The surface we are looking at is a patch of helices, flanked by loops and a short stretch of strand, on a bacterial HTH HARE-type domain-containing protein. An 85-residue minibinder covers it with its second and third helices. Every structure and outcome here is computed rather than measured.

Here is the target: MTLHEAIIKLLKEKGTPMTTTEIANALNENKWYLKKDKSEITPFQIHGRTKNYDKLFRRLGNTVYLVTD

And here is the starting binder: SIAAMMAELRALIDALISLIKSSKVSKEDLAMYNDFINKGRALLKKAERVEKDGSKDERAEVKEELREARNVLIELIAEQRAKNQ

Here is the predicted structure of the unmutated complex.
Amino acid sequence: MTLHEAIIKLLKEKGTPMTTTEIANALNENKWYLKKDKSEITPFQIHGRTKNYDKLFRRLGNTVYLVTD
Amino acid sequence: SIAAMMAELRALIDALISLIKSSKVSKEDLAMYNDFINKGRALLKKAERVEKDGSKDERAEVKEELREARNVLIELIAEQRAKNQ
């Protein structure tokens, strides 16, 4: 599962928007996505990944929304 | 090098702080900026330890984290400057 797929799954399961910190903490706990070096997922990484996939995500401040169209 | 990346991140944190002080910043943006400033400072403390005593794997991890933080702060600064115009 890629990082952006894990973020989508998390947001769908929660049913509400989440902050970059909340997403990072949840993914570090549930292990749906593992970095190659086993390092923690950071809010910086969540911010950058969700910006790169701007057809899938919107952001207001730290809060990440799914784009439902 | 880790030391050069730390110096760059420190400068970006300082630049964002100065920009916040001279800008009208929304409540949501201010909370986001402060959060990333705090996380950047925590990363600098981790990087200082890893530069001194870090393993090869820890050094590679910290370099990637420093690069991620740098890219985000550059973007935040650019976005706020655009709003100020």
């Amino acid at each position: 599962m890629t990082l952006h797929e894990a973020i989508i799954k998390l947001l769908k399961e929660k049913g509400t928007p989440m902050t970059t910190t909340e997403i990072a903490n949840a993914l570090n706990e549930n292990k749906w996505y593992l970095k190659k070096d086993k390092s923690e997922i950071t809010p910086f990484q969540i911010h950058g990944r969700t910006k790169n996939y701007d057809k899938l995500f919107r952001r207001l401040g730290n809060t990440v929304y799914l784009v439902t169209d | 090098s880790i030391a050069a990346m730390m110096a760059e991140l420190r400068a970006l944190i300082d630049a964002l702080i100065s920009l916040i002080k001279s800008s009208k910043v929304s409540k949501e943006d201010l909370a986001m900026y402060n959060d990333f400033i705090n996380k950047g400072r925590a990363l600098l403390k981790k990087a200082e330890r890893v530069e001194k005593d870090g393993s090869k794997d820890e050094r590679a991890e910290v370099k990637e984290e420093l690069r991620e933080a740098r890219n985000v702060l550059i973007e935040l600064i650019a976005e706020q400057r655009a709003k100020n115009q």

Each step makes a change to the parent sequence, meaning the best design so far.

We begin in binder helix 2 with G to S at position 40, where the glycine just grazes the target's F44. With this change applied, predicted binding is greatly enhanced, and S40 joins the parent sequence. Serine also only grazes F44, but elsewhere binder E28 now rests against target L60, and binder E79 gains a salt bridge to target R59. Perhaps replacing a flexible glycine steadies the helix; the local contact explains little.

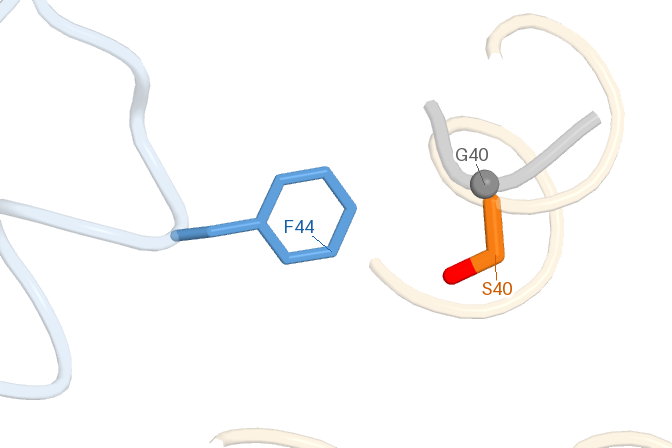
G to S at position 40 beside target F44, with the old side chain gray, the new one orange and target residues blue. Throughout, dashed lines are the polar contacts of just the one model drawn; the text counts only contacts that most of the models share.

Next is M to Y at position 32, in helix 2, where methionine lies against the target's loop residues G61 and N62. If we apply it, binding is expected to drop sharply, so M32 stays. No reliable pose emerges. A rigid ring may not fit where a flexible chain does.

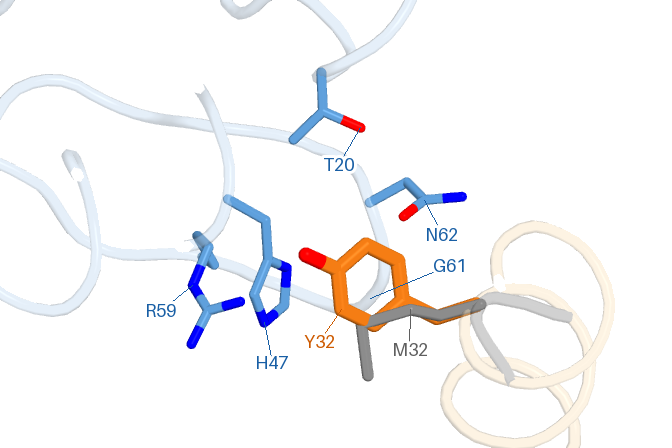
M to Y at position 32, overlaid on the parent's pose, near target H47, G61 and N62.

In helix 3 we try E to H at position 75, where glutamate brushes the target's H47 and K51. So, variant versus parent sequence: the variant is predicted to bind far more weakly, and is set aside. Its placement is uncertain. Losing a negative charge near lysine, or adding a ring, could be responsible.

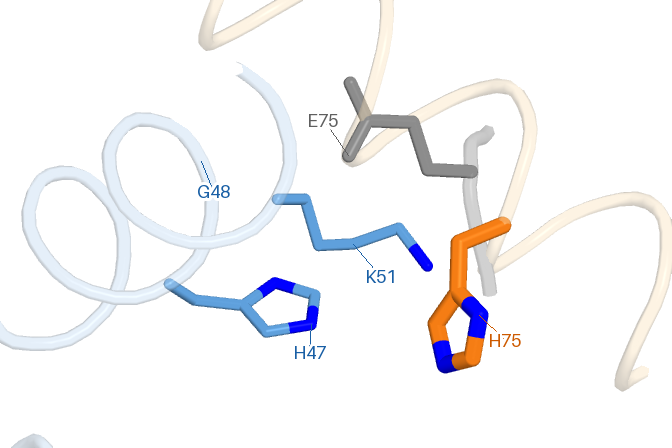
E to H at position 75, with target H47, G48 and K51.

Now take F to M at position 36. This helix 2 phenylalanine nestles against the target's P43, F44 and H47. Probably, the prediction says, the change leaves the binder holding much less tightly, so we keep F36. The variant has no dependable pose, which suggests that a hydrophobic chain cannot simply stand in for the flat ring.

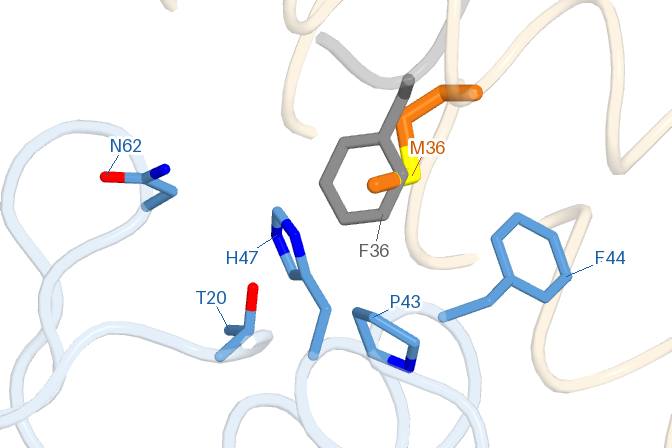
F to M at position 36, with target P43, F44 and H47.

Then comes E to D at position 79, in helix 3, where glutamate forms salt bridges with the target's K51 and R59. After this change, the modelled affinity is about the same, and the parent sequence keeps E79. The shorter aspartate pairs only with K51, so retaining a charged partner may be enough.

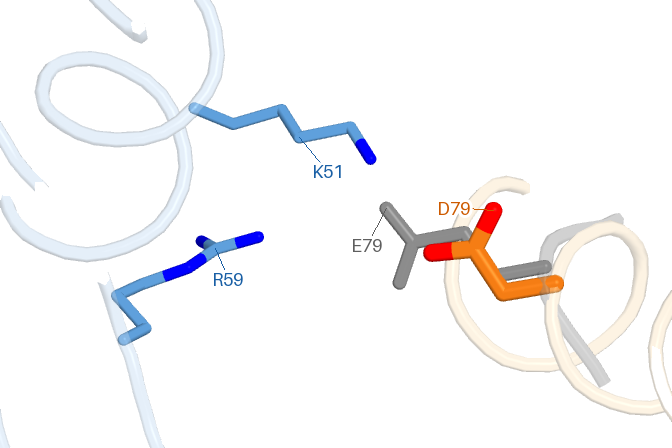
E to D at position 79, with target K51 and R59.

Consider E to N at position 68. This helix 3 glutamate makes a salt bridge to target K35, hydrogen-bonds to T42 and leans on Q45. With asparagine in place, computed binding is greatly reduced, and E68 stays. No bound arrangement can be trusted. Being shorter and neutral, asparagine presumably cannot sustain that polar network.

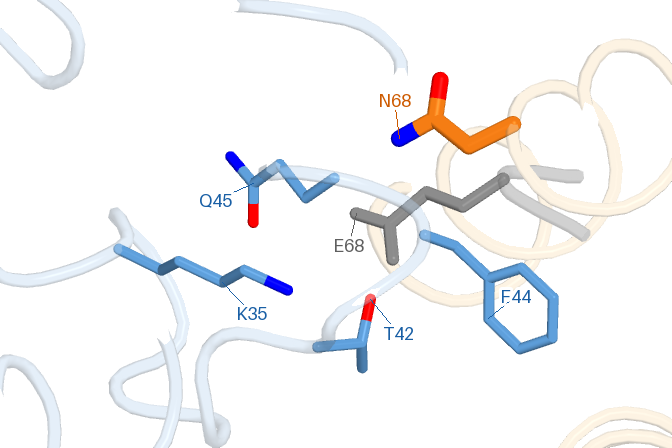
E to N at position 68, with target K35, T42 and Q45.

We return to the ring against target P43, F44 and H47, with F to W at position 36. If this change is made, binding is predicted to fall steeply, so it is dropped. Tryptophan keeps those neighbours and adds a hydrogen bond to target N62. Binder E68 and E75 gain contacts too, but the binder's E28 leaves target L60, and its E68 and E79 lose their salt bridges to target K35 and K51. The larger ring may shift the interface at a cost the new contacts cannot repay.

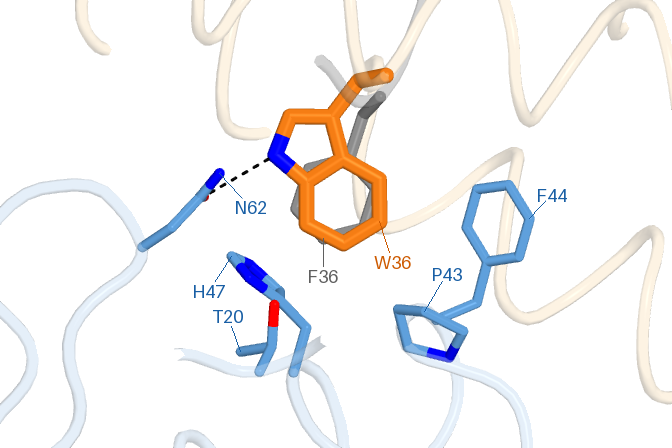
F to W at position 36, with target P43, F44, H47 and N62.

What about E to D at position 68, shortening the acid that meets target K35, T42 and Q45? Set against the parent sequence, the variant binds more weakly in the prediction, and we keep glutamate. The binder adopts a different pose, with aspartate against target G48 and R49, forming a salt bridge to R49 and a hydrogen bond to its backbone. The original site seems to need reach as well as charge.

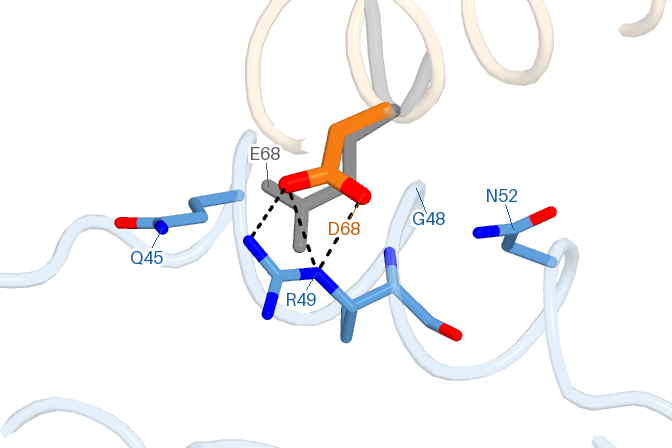
E to D at position 68, with the parent overlaid on the variant's pose, near target Q45, G48 and R49.

In helix 2 we try K to R at position 39. Lysine hydrogen-bonds to target T21 and lies along P43 and F44. This change probably leaves the binder gripping far less tightly, as modelled, so K39 remains. No convincing pose appears. Since the charge is preserved, arginine's broad tip may be the difficulty.

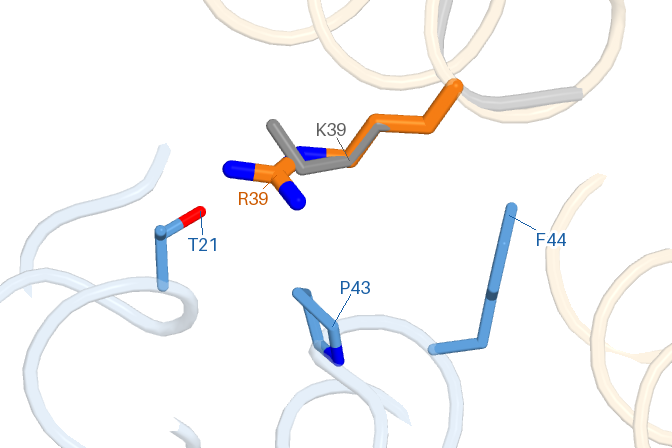
K to R at position 39, overlaid on the parent's pose, near target T21, P43 and F44.

Next, V to Q at position 72, where the helix 3 valine sits against the rings of target F44 and H47. After the change, predicted affinity is much lower, and valine stays. The variant cannot be placed reliably. A longer, polar side chain plausibly suits this snug spot poorly.

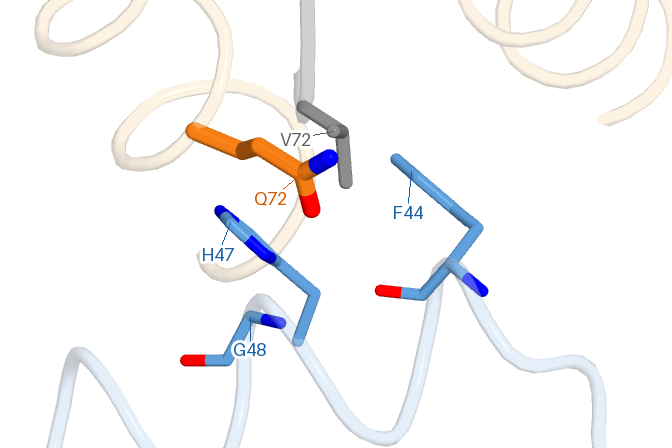
V to Q at position 72, with target F44, H47 and G48.

At the same contact with target F44 and H47, we try V to S at position 72. With serine there, binding is expected to be greatly reduced, so again we keep valine. This pose is unresolved too. As both small and long polar residues fare badly, valine's compact hydrophobic surface is probably what matters.

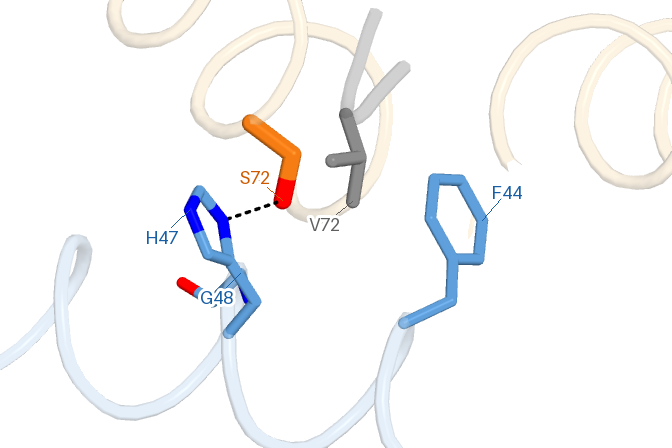
V to S at position 72, with target F44, H47 and G48.

Now E to D at position 75, where glutamate only skims target H47 and K51. If we apply this, predicted binding goes up, and D75 enters the parent sequence. Aspartate settles against target K51, while binder E79 gives up its salt bridge to that lysine. A short acid may fit beside K51 more neatly, while keeping the charge that histidine lacks.

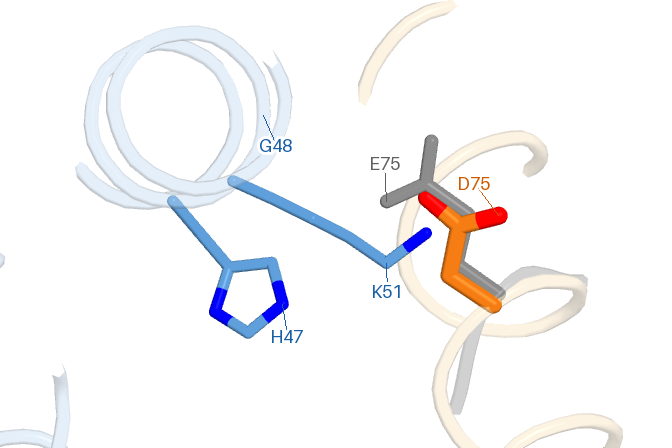
E to D at position 75, with target H47, G48 and K51.

On that background comes E to S at position 79, where glutamate now pairs only with target R59. So, against the parent sequence, the variant is computed to bind far more weakly, and E79 stays. Serine makes no lasting contact with the target. Unlike aspartate earlier, it offers no salt bridge, which likely explains the difference.

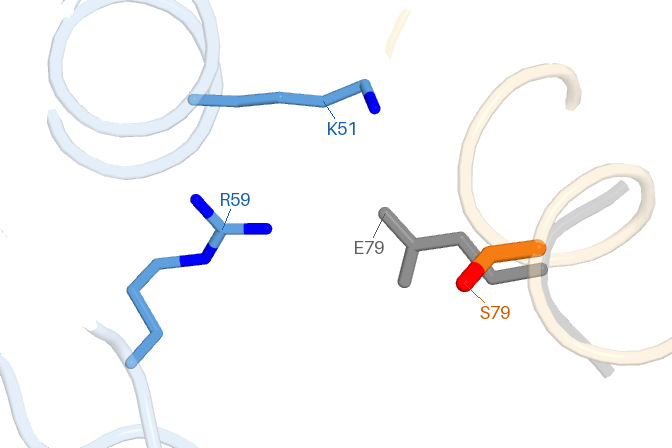
E to S at position 79, with target K51 and R59.

Take K to L at position 39, replacing the lysine that bonds to target T21 and touches P43 and F44. Probably this leaves the binder holding about as tightly, by prediction, and the parent sequence keeps K39. Leucine retains the packing without the hydrogen bond, and binder E79 regains its salt bridge to target K51. Together with arginine's result, this suggests that fit matters more here than charge.

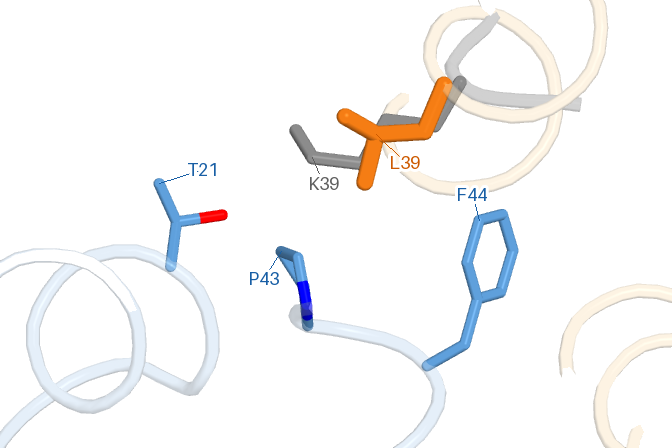
K to L at position 39, with target T21, P43 and F44.

Then F to Y at position 36 adds a hydroxyl to the ring facing target P43, F44 and H47. After this change, modelled affinity is far lower, so F36 remains. There is no trustworthy pose to inspect, but the site may lack room or a partner for the hydroxyl.

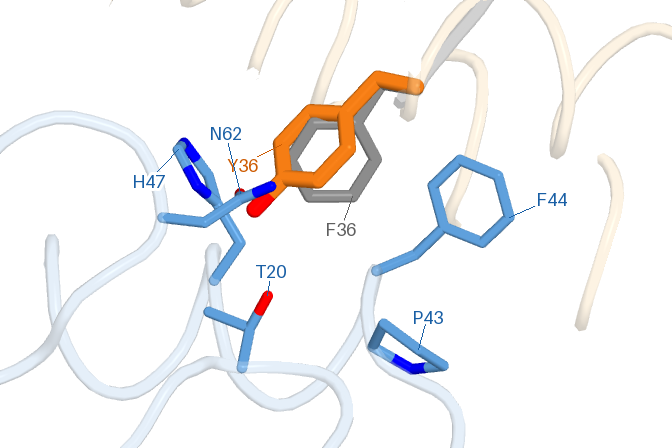
F to Y at position 36, overlaid on the parent's pose, near target P43, F44 and H47.

In helix 3 we make E to T at position 65, where glutamate lightly touches target T42. With this applied, predicted binding is enhanced, and T65 is carried forward. Threonine rests against target F44, so its short, branched side chain probably extends the packing around that ring.

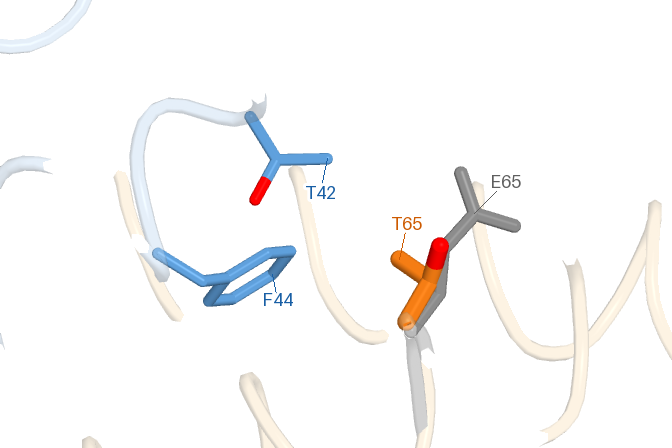
E to T at position 65, with target T42 and F44.

The best design of the series carries S40, T65 and D75. Its interface is confidently modelled, and it is predicted to bind far better than the starting binder.

Here is its sequence: SIAAMMAELRALIDALISLIKSSKVSKEDLAMYNDFINKSRALLKKAERVEKDGSKDERAEVKETLREARNVLIDLIAEQRAKNQ

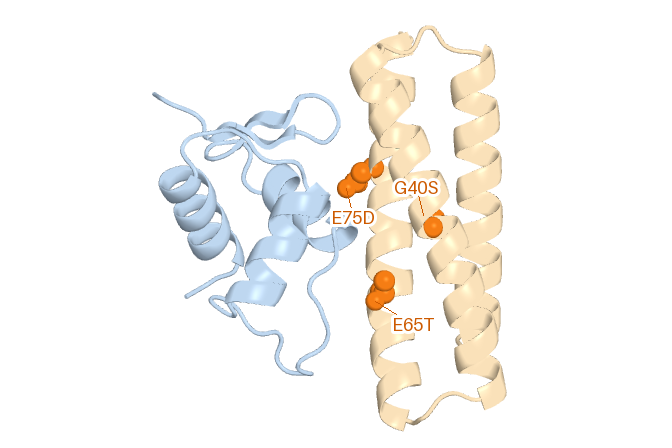
The whole final complex, with the target pale blue, the binder pale orange and the side chains that differ from the start as orange spheres.

So what does this target want? The predictions favor close, mostly hydrophobic packing around its P43, F44 and H47, supplied by the binder's F36, T65, A69 and V72. They prefer phenylalanine at 36 to methionine, tryptophan or tyrosine, and valine at 72 to either polar replacement. Nearby on the binder, they favor serine over glycine at 40, methionine over tyrosine at 32, and lysine or leucine over arginine at 39.

Around that core, they favor binder acids of suitable length facing the target's positive charges: glutamate at 68 for K35, aspartate at 75 beside K51, and an acid at 79 that reaches R59 or K51. On these predictions, the things to avoid are neutralizing those acids, enlarging the central ring and making its valine neighbour polar.